# Mutating an antibody Fv against a Desulfobacter sulfite reductase

The binder covers a largely helical surface of sulfite reductase from Desulfobacter sp., where acidic and basic side chains surround exposed aromatic and aliphatic ones. All structures and binding outcomes here are computed predictions, with no experimental measurements behind them.

Target, possibly a single domain of the enzyme: MPEVEFGGESFTVDEDGFIDSYDNWSDNWVNHVKGVEGIEELTDEHRLVIKILQEYYEKNGIAPMVRVLCKVTGFKLKHIYELFPSGPGKGACKMAGLPKPTGCV

Starting antibody Fv: VH: DVQLQESGPGLVKPSQSLSLTCTVTGYSITGPGDWNWIRQFPGNELEWMGYISNNGNTNYNPSLKSRISITRDTSKNQFFLQLNPVTTEDTATYYCARMYGVTKDFDYWGQGTLVTVSA VL: DIKMTQSPSLMSASPGEKVTMTCSASSSIKDVYWYQQKPRSSPKPWIYLTSFLASGVPARFSGSGSGTSYSLTISSMEAEDAATYYCQQASSYPLTFGAGTKLEIK

Binder residues carry H: or L: for the heavy or light chain, and unprefixed residues belong to the target. Numbering is sequential along each chain. Each mutant is built on, and compared with, the best design so far, called the incumbent.

## 1. H:P32I/L:Y48D

H:Pro32 in CDR-H1 rests against Tyr22 and Trp25, while the framework residue L:Tyr48 lies on Leu48 and Lys51. If the binder takes on H:P32I/L:Y48D, its engagement with the target will likely be severely impaired.

The mutant cannot be placed reliably on the target, so its contacts are unknown. Isoleucine may loosen a loop that proline constrains, and aspartate is a poor partner for leucine. Either could explain the loss.

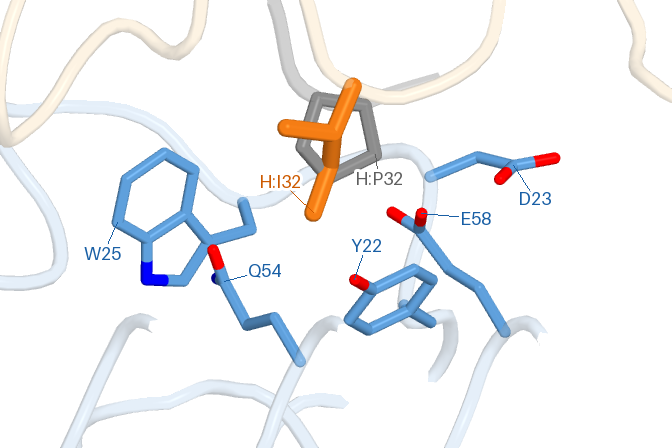
H:P32I near Tyr22 and Trp25, with the old side chain gray, the new one orange and target residues blue. Dashes in these pictures mark polar contacts in a single prediction; the text counts only contacts that most of the models share.

## 2. H:Y27F/H:V102I

H:Tyr27 in CDR-H1 touches Glu58 and hydrogen-bonds to it. H:Val102 in CDR-H3 sits against Trp25, Arg47 and Ile50, with a backbone hydrogen bond to Arg47. Swap in H:Y27F/H:V102I and the binder is predicted to bind about like the incumbent.

H:Phe27 loses the hydrogen bond but touches Tyr22 as well as Glu58. H:Ile102 keeps the valine's contacts and adds Val30 and Lys51. The patch appears to accommodate the extra carbon, but the pair brings no net gain and is dropped.

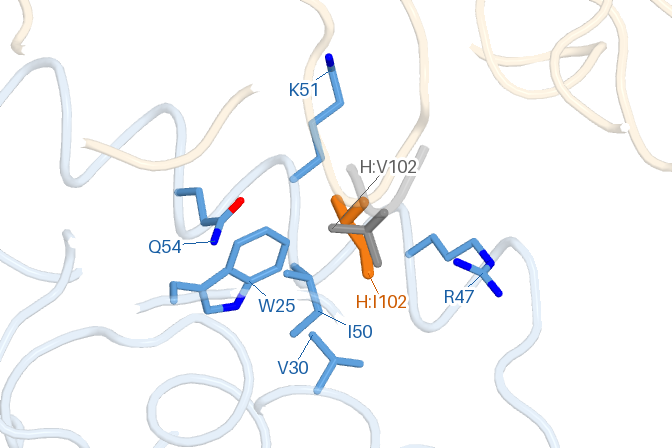
H:V102I among Trp25, Val30, Arg47, Ile50 and Lys51.

## 3. H:Y27R/L:F52M

This mutant replaces H:Tyr27, a partner of Glu58, and L:Phe52 in CDR-L2, which covers Leu48. Predicted affinity shows no real departure from the incumbent's.

H:Arg27 lies along Tyr22 and Glu58 and forms a salt bridge with Asp23, which may merely offset the lost hydrogen bond. L:Met52 still covers Leu48, suggesting that a nonpolar chain can stand in for the ring.

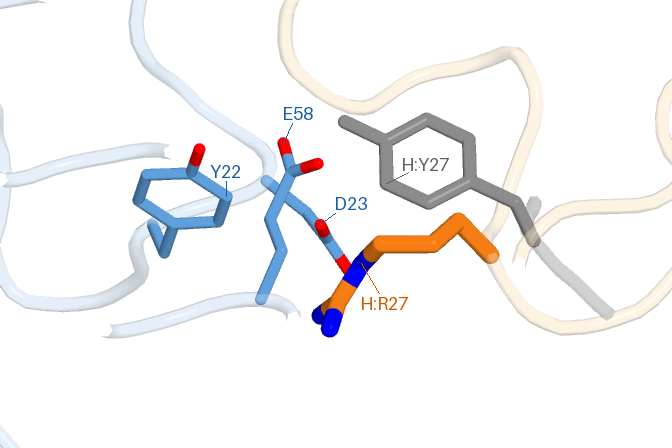
H:Y27R beside Tyr22, Asp23 and Glu58.

## 4. H:S28A/H:G31I

H:Ser28 and H:Gly31, both in CDR-H1, only graze Asp23. In the prediction, the H:S28A/H:G31I variant looks like neither a better nor a worse binder than the incumbent.

H:Ala28 has no lasting contact, while H:Ile31 reaches Tyr22. Elsewhere, H:Asn54 moves its hydrogen bond from the backbone of Trp25 to that of Asp23, and H:Val102 gains Lys51. This edge of the interface seems able to rearrange at little cost.

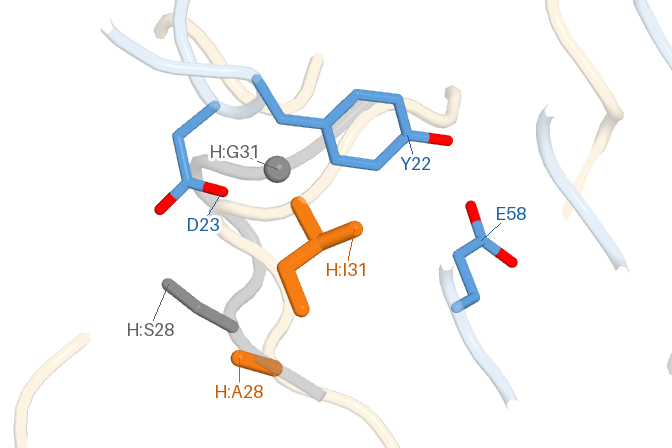
H:S28A and H:G31I near Tyr22, Asp23 and Glu58.

## 5. H:S28V/L:F52Y

H:Ser28 brushes Asp23, and L:Phe52 lies against Leu48. With H:S28V/L:F52Y, the complex is expected to form about as readily as before.

H:Val28 remains marginal, and L:Tyr52 keeps the contact with Leu48. Its hydroxyl finds no target partner, which probably explains why it adds nothing.

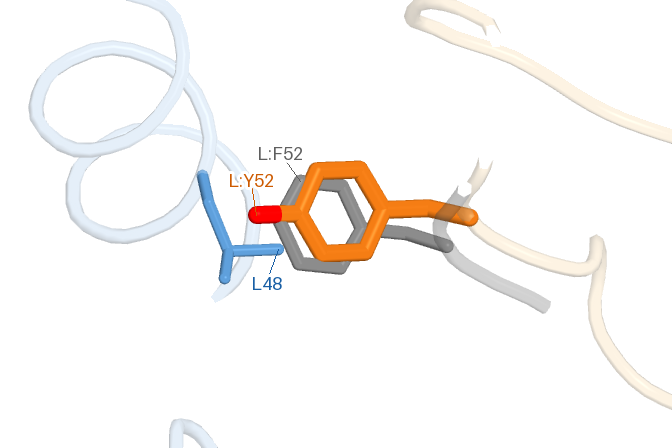
L:F52Y against Leu48.

## 6. H:T103D/L:Y48W

H:Thr103 in CDR-H3 nestles against Arg47 and Lys51, and L:Tyr48 meets Leu48 and Lys51. Introduced into this binder, H:T103D/L:Y48W is a major setback for predicted binding.

No dependable bound arrangement emerges. Aspartate might seem suited to two basic neighbors, but burying a carboxylate is costly without well-aligned partners. Tryptophan may also be too bulky for the tyrosine's place. The two effects cannot be separated.

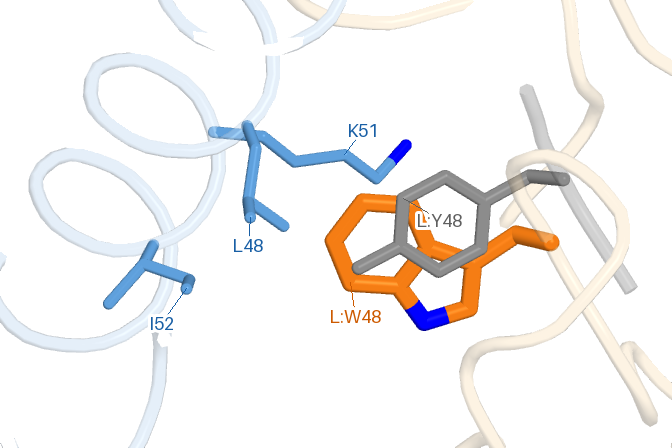
L:Y48W near Leu48, Lys51 and Ile52.

## 7. H:T30S/H:G31S

H:Thr30 and H:Gly31 in CDR-H1 make only glancing contact with Asp23. If the binder takes on both serines, its engagement with the target will likely be preserved.

H:Ser30 stays peripheral, and H:Ser31 hydrogen-bonds to Asp23. However, H:Asn54 and H:Tyr100 lose their hydrogen bonds to the backbones of Trp25 and Glu55, and H:Asp107 approaches the like-charged Glu55. Gains and losses may cancel, and the incumbent stays.

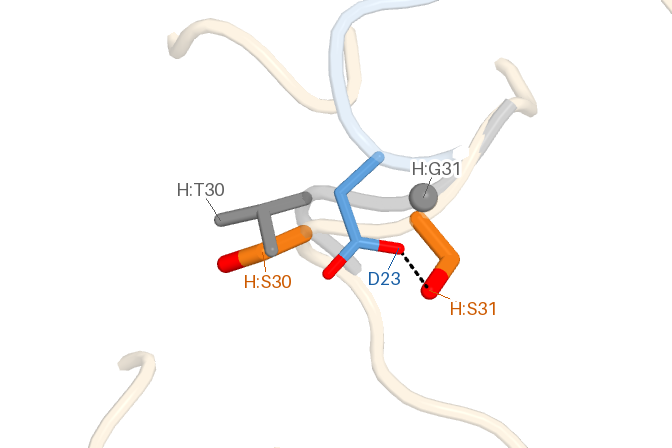
H:T30S and H:G31S beside Asp23.

## 8. H:S28V/H:D105Y

H:Ser28 hardly reaches Asp23, whereas H:Asp105 in CDR-H3 forms a salt bridge with Lys51. Swap in H:S28V/H:D105Y and the Fv ends up a weaker binder by prediction.

H:Val28 makes no stable contact. H:Tyr105 leans on Lys51 and hydrogen-bonds to it, but offers no countercharge. Since H:S28V was tolerated in mutant 5, the missing salt bridge is the likelier cause.

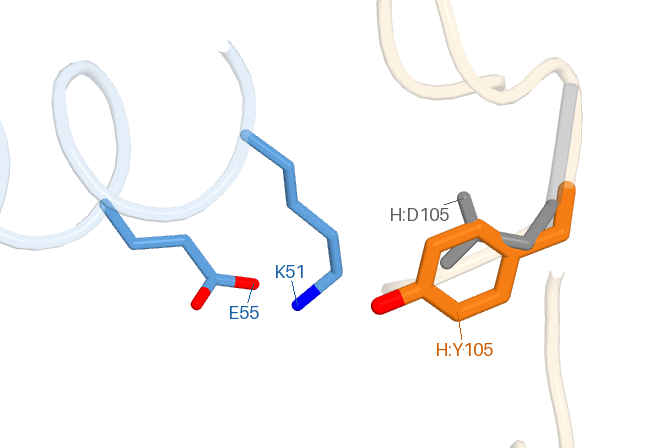
H:D105Y near Lys51 and Glu55.

## 9. H:N55G/H:D105G

H:Asn55 in CDR-H2 hydrogen-bonds to Glu9 on a target strand, and H:Asp105 pairs with Lys51. Computed affinity for H:N55G/H:D105G declines from the incumbent's.

Neither glycine holds on to the target. H:Thr103 also leaves Arg47, although H:Asn54 gains a hydrogen bond to the Asp23 backbone. The result again suggests that Lys51 needs its acidic partner, but the lost Glu9 contact and added loop flexibility may contribute.

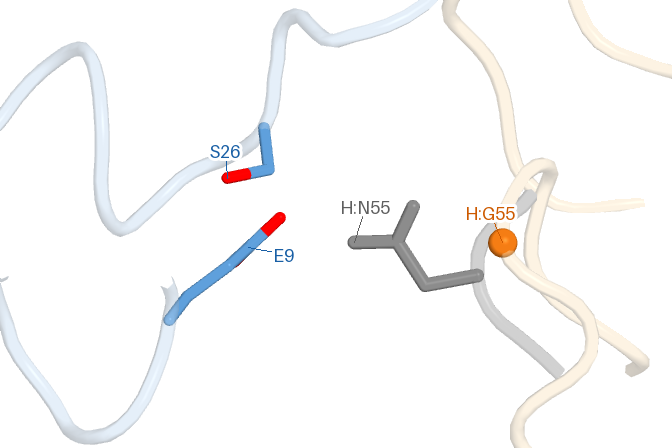
H:N55G near Glu9 and Ser26.

## 10. H:Y100R/L:L49Q

H:Tyr100 in CDR-H3 lies across Lys51 and Gln54 and hydrogen-bonds to the Glu55 backbone. L:Leu49 in CDR-L2 contacts Asp44 and Arg47. The H:Y100R/L:L49Q variant looks like a far worse binder than the incumbent in the prediction.

Its position on the target is too uncertain to assign contacts. Arginine would bring positive charge near Lys51, and glutamine would make a nonpolar contact polar. Both residues may serve mainly to cover the hydrocarbon stems of the target's side chains.

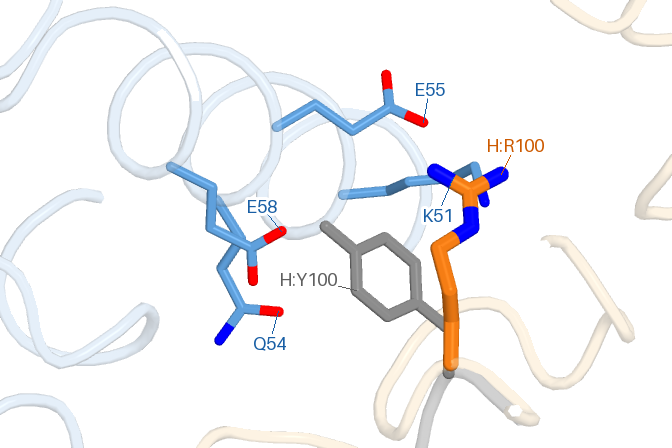
H:Y100R laid onto the incumbent's pose, beside Lys51, Gln54, Glu55 and Glu58.

## 11. H:N55K/H:Y100F

H:Asn55 donates a hydrogen bond to Glu9, while H:Tyr100 meets Lys51, Gln54 and the Glu55 backbone. With H:N55K/H:Y100F, the complex is predicted to form more readily, and this mutant becomes the incumbent.

H:Lys55 lies against Glu9 and forms a salt bridge with it. H:Phe100 settles on Gln54 and Glu58 without the former hydrogen bond, and H:Asn54 loses its bond to Trp25. The new charge pair could help, as could a ring with no hydroxyl to bury, but neither is tested alone.

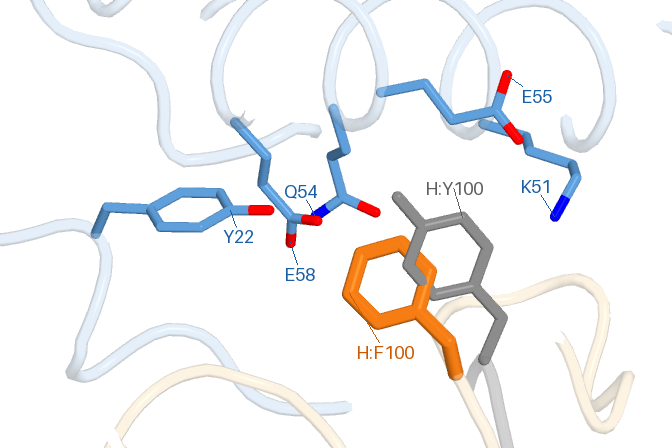
H:Y100F among Tyr22, Lys51, Gln54, Glu55 and Glu58.

## 12. L:D31Y/L:A90S

L:Asp31 in CDR-L1 sits close to the like-charged Asp44, and L:Ala90 in CDR-L3 has no regular target contact. Introduced into the incumbent, L:D31Y/L:A90S is an improvement for predicted binding, and both mutations are carried forward.

L:Tyr31 covers Asp44 and Arg47 and hydrogen-bonds to the Asp44 backbone, while L:Ser90 stays clear of the target. H:Phe100 shifts from Glu58 to Lys51 and Glu55, and H:Val102 trades Val30 for Lys51. Replacing repulsion with packing is the plausible explanation, though the serine could act indirectly.

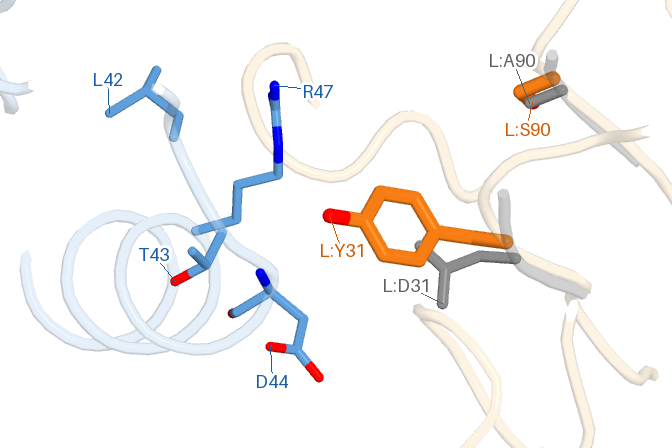
L:D31Y and L:A90S, shown with Leu42, Thr43, Asp44 and Arg47.

## 13. H:G101F/L:F52H

H:Gly101 in CDR-H3 skims Trp25 and Asp27, and L:Phe52 now touches Asp44 as well as Leu48. If the binder takes on H:G101F/L:F52H, its engagement with the target will likely be greatly impaired.

H:Phe101 contacts Trp25, Asp27 and Val30. L:His52 keeps Leu48 and hydrogen-bonds to Asp44, and H:Asn54 regains its bond to Trp25. However, H:Lys104 loses its salt bridge with Asp27, and H:Val102 leaves Lys51. The rigid ring may displace CDR-H3, or histidine may be too polar beside Leu48.

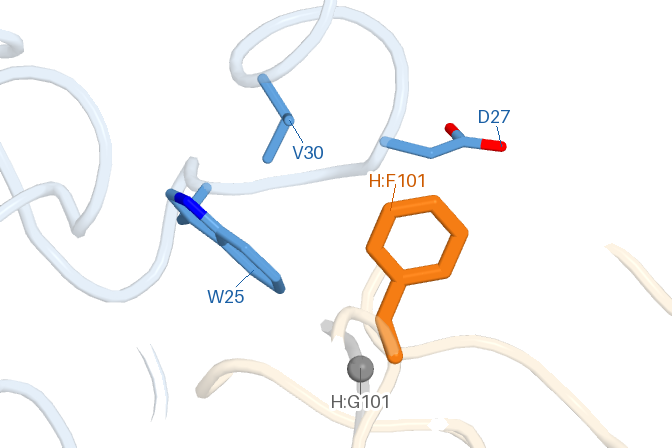
H:G101F against Trp25, Asp27 and Val30.

## 14. H:G31N/H:F100Y

H:Gly31 lies at the margin of Asp23, and H:Phe100 spans Lys51, Gln54 and Glu55. Swap in H:G31N/H:F100Y and the Fv is predicted to end up a much weaker binder.

H:Asn31 only brushes Tyr22 and Asp23. H:Tyr100 keeps Lys51 and Gln54 but moves from Glu55 to Glu58, forming a hydrogen bond. Earlier tolerance at H:31 points toward the restored hydroxyl, although asparagine is not tested separately. The contacts do not explain so large a drop.

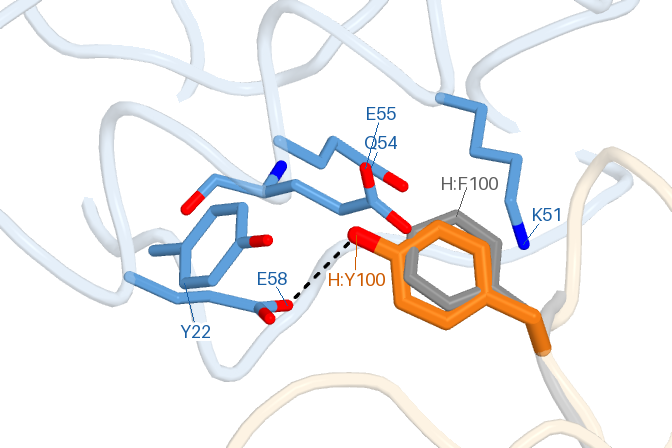
H:F100Y near Tyr22, Lys51, Gln54, Glu55 and Glu58.

## 15. H:G101L/H:D107A

H:Gly101 makes slight contact with Trp25 and Asp27, while H:Asp107, also in CDR-H3, lies near the like-charged Glu55. Predicted affinity for H:G101L/H:D107A improves on the incumbent's, and this mutant takes its place.

H:Leu101 rests on Trp25 without pressing on Asp27 and Val30 as phenylalanine did. H:Ala107 just grazes Lys51, and neighboring H:Tyr108 gains a hydrogen bond to Glu55. Better nonpolar fit and relief of repulsion may both contribute.

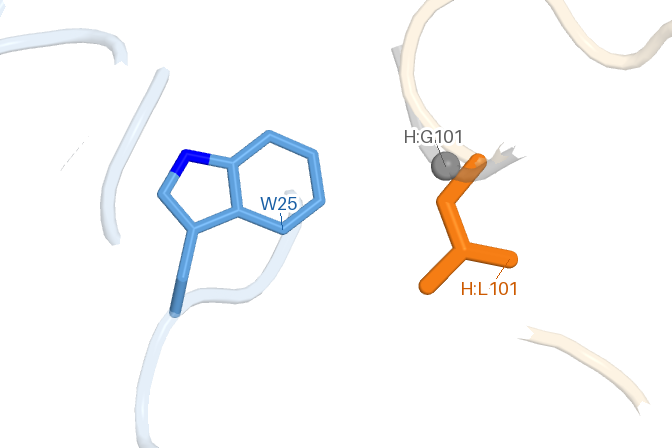
H:G101L against Trp25.

## 16. L:Y31F/L:Y48R

In the incumbent, L:Tyr31 rests on Asp44, and L:Tyr48 covers Leu48 and Lys51. The modelled L:Y31F/L:Y48R variant looks like a far worse binder.

L:Phe31 scarcely reaches Asp44. L:Arg48 forms a salt bridge with Glu55 but lies against the like-charged Lys51 and gives up Leu48, which L:Leu49 now touches. H:Tyr108 loses its bond to Glu55, and L:Phe52 loses a contact with Glu45. Repulsion and disrupted packing probably outweigh the new charge pair.

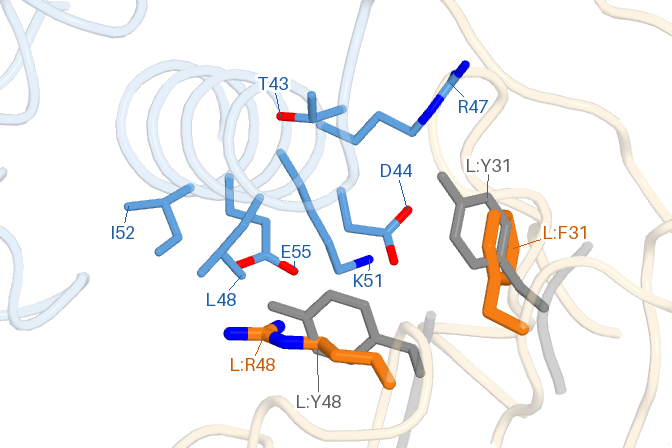
L:Y31F and L:Y48R near Asp44, Arg47, Leu48, Lys51 and Glu55.

## The resulting design

Mutant 15 is the best design overall, carrying H:N55K/H:Y100F/H:G101L/H:D107A/L:D31Y/L:A90S. It has a confidently modelled interface and is predicted to bind far better than the starting Fv.

Final sequence: VH: DVQLQESGPGLVKPSQSLSLTCTVTGYSITGPGDWNWIRQFPGNELEWMGYISNKGNTNYNPSLKSRISITRDTSKNQFFLQLNPVTTEDTATYYCARMFLVTKDFAYWGQGTLVTVSA VL: DIKMTQSPSLMSASPGEKVTMTCSASSSIKYVYWYQQKPRSSPKPWIYLTSFLASGVPARFSGSGSGTSYSLTISSMEAEDAATYYCQQSSSYPLTFGAGTKLEIK

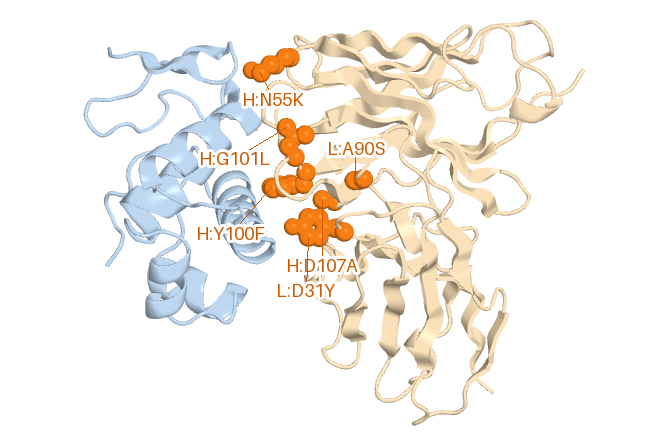
The final complex, with the target pale blue, the binder pale orange and side chains that differ from the start as orange spheres.

## What the target wants from a binder

The predictions favor nonpolar coverage of Trp25 and the helical face from Asp44 to Glu58. CDR-H3 supplies the center: phenylalanine at H:100, leucine at H:101, valine or isoleucine at H:102, and threonine at H:103. H:Pro32 covers Tyr22 and Trp25, while L:Tyr31, L:Tyr48 and L:Leu49 cover Asp44, Arg47, Leu48 and Lys51. L:52 accepts phenylalanine, tyrosine or methionine.

Selected charge pairs complete the site, with H:Asp105 opposite Lys51 and H:Arg98 opposite Glu58. H:Lys55 is retained, but its Glu9 salt bridge is not among the final contacts. The tested changes at H:27, H:28 and H:30 make little difference.

The predictions disfavor acids facing Asp44 or Glu55, arginine beside Lys51, loss of H:Asp105, and every tested replacement of L:Tyr48. Because all mutations come in pairs, these assignments remain inferences. Overall, the modelled binding benefits more consistently from removing like-charge neighbors and fitting nonpolar surfaces than from adding hydrogen bonds.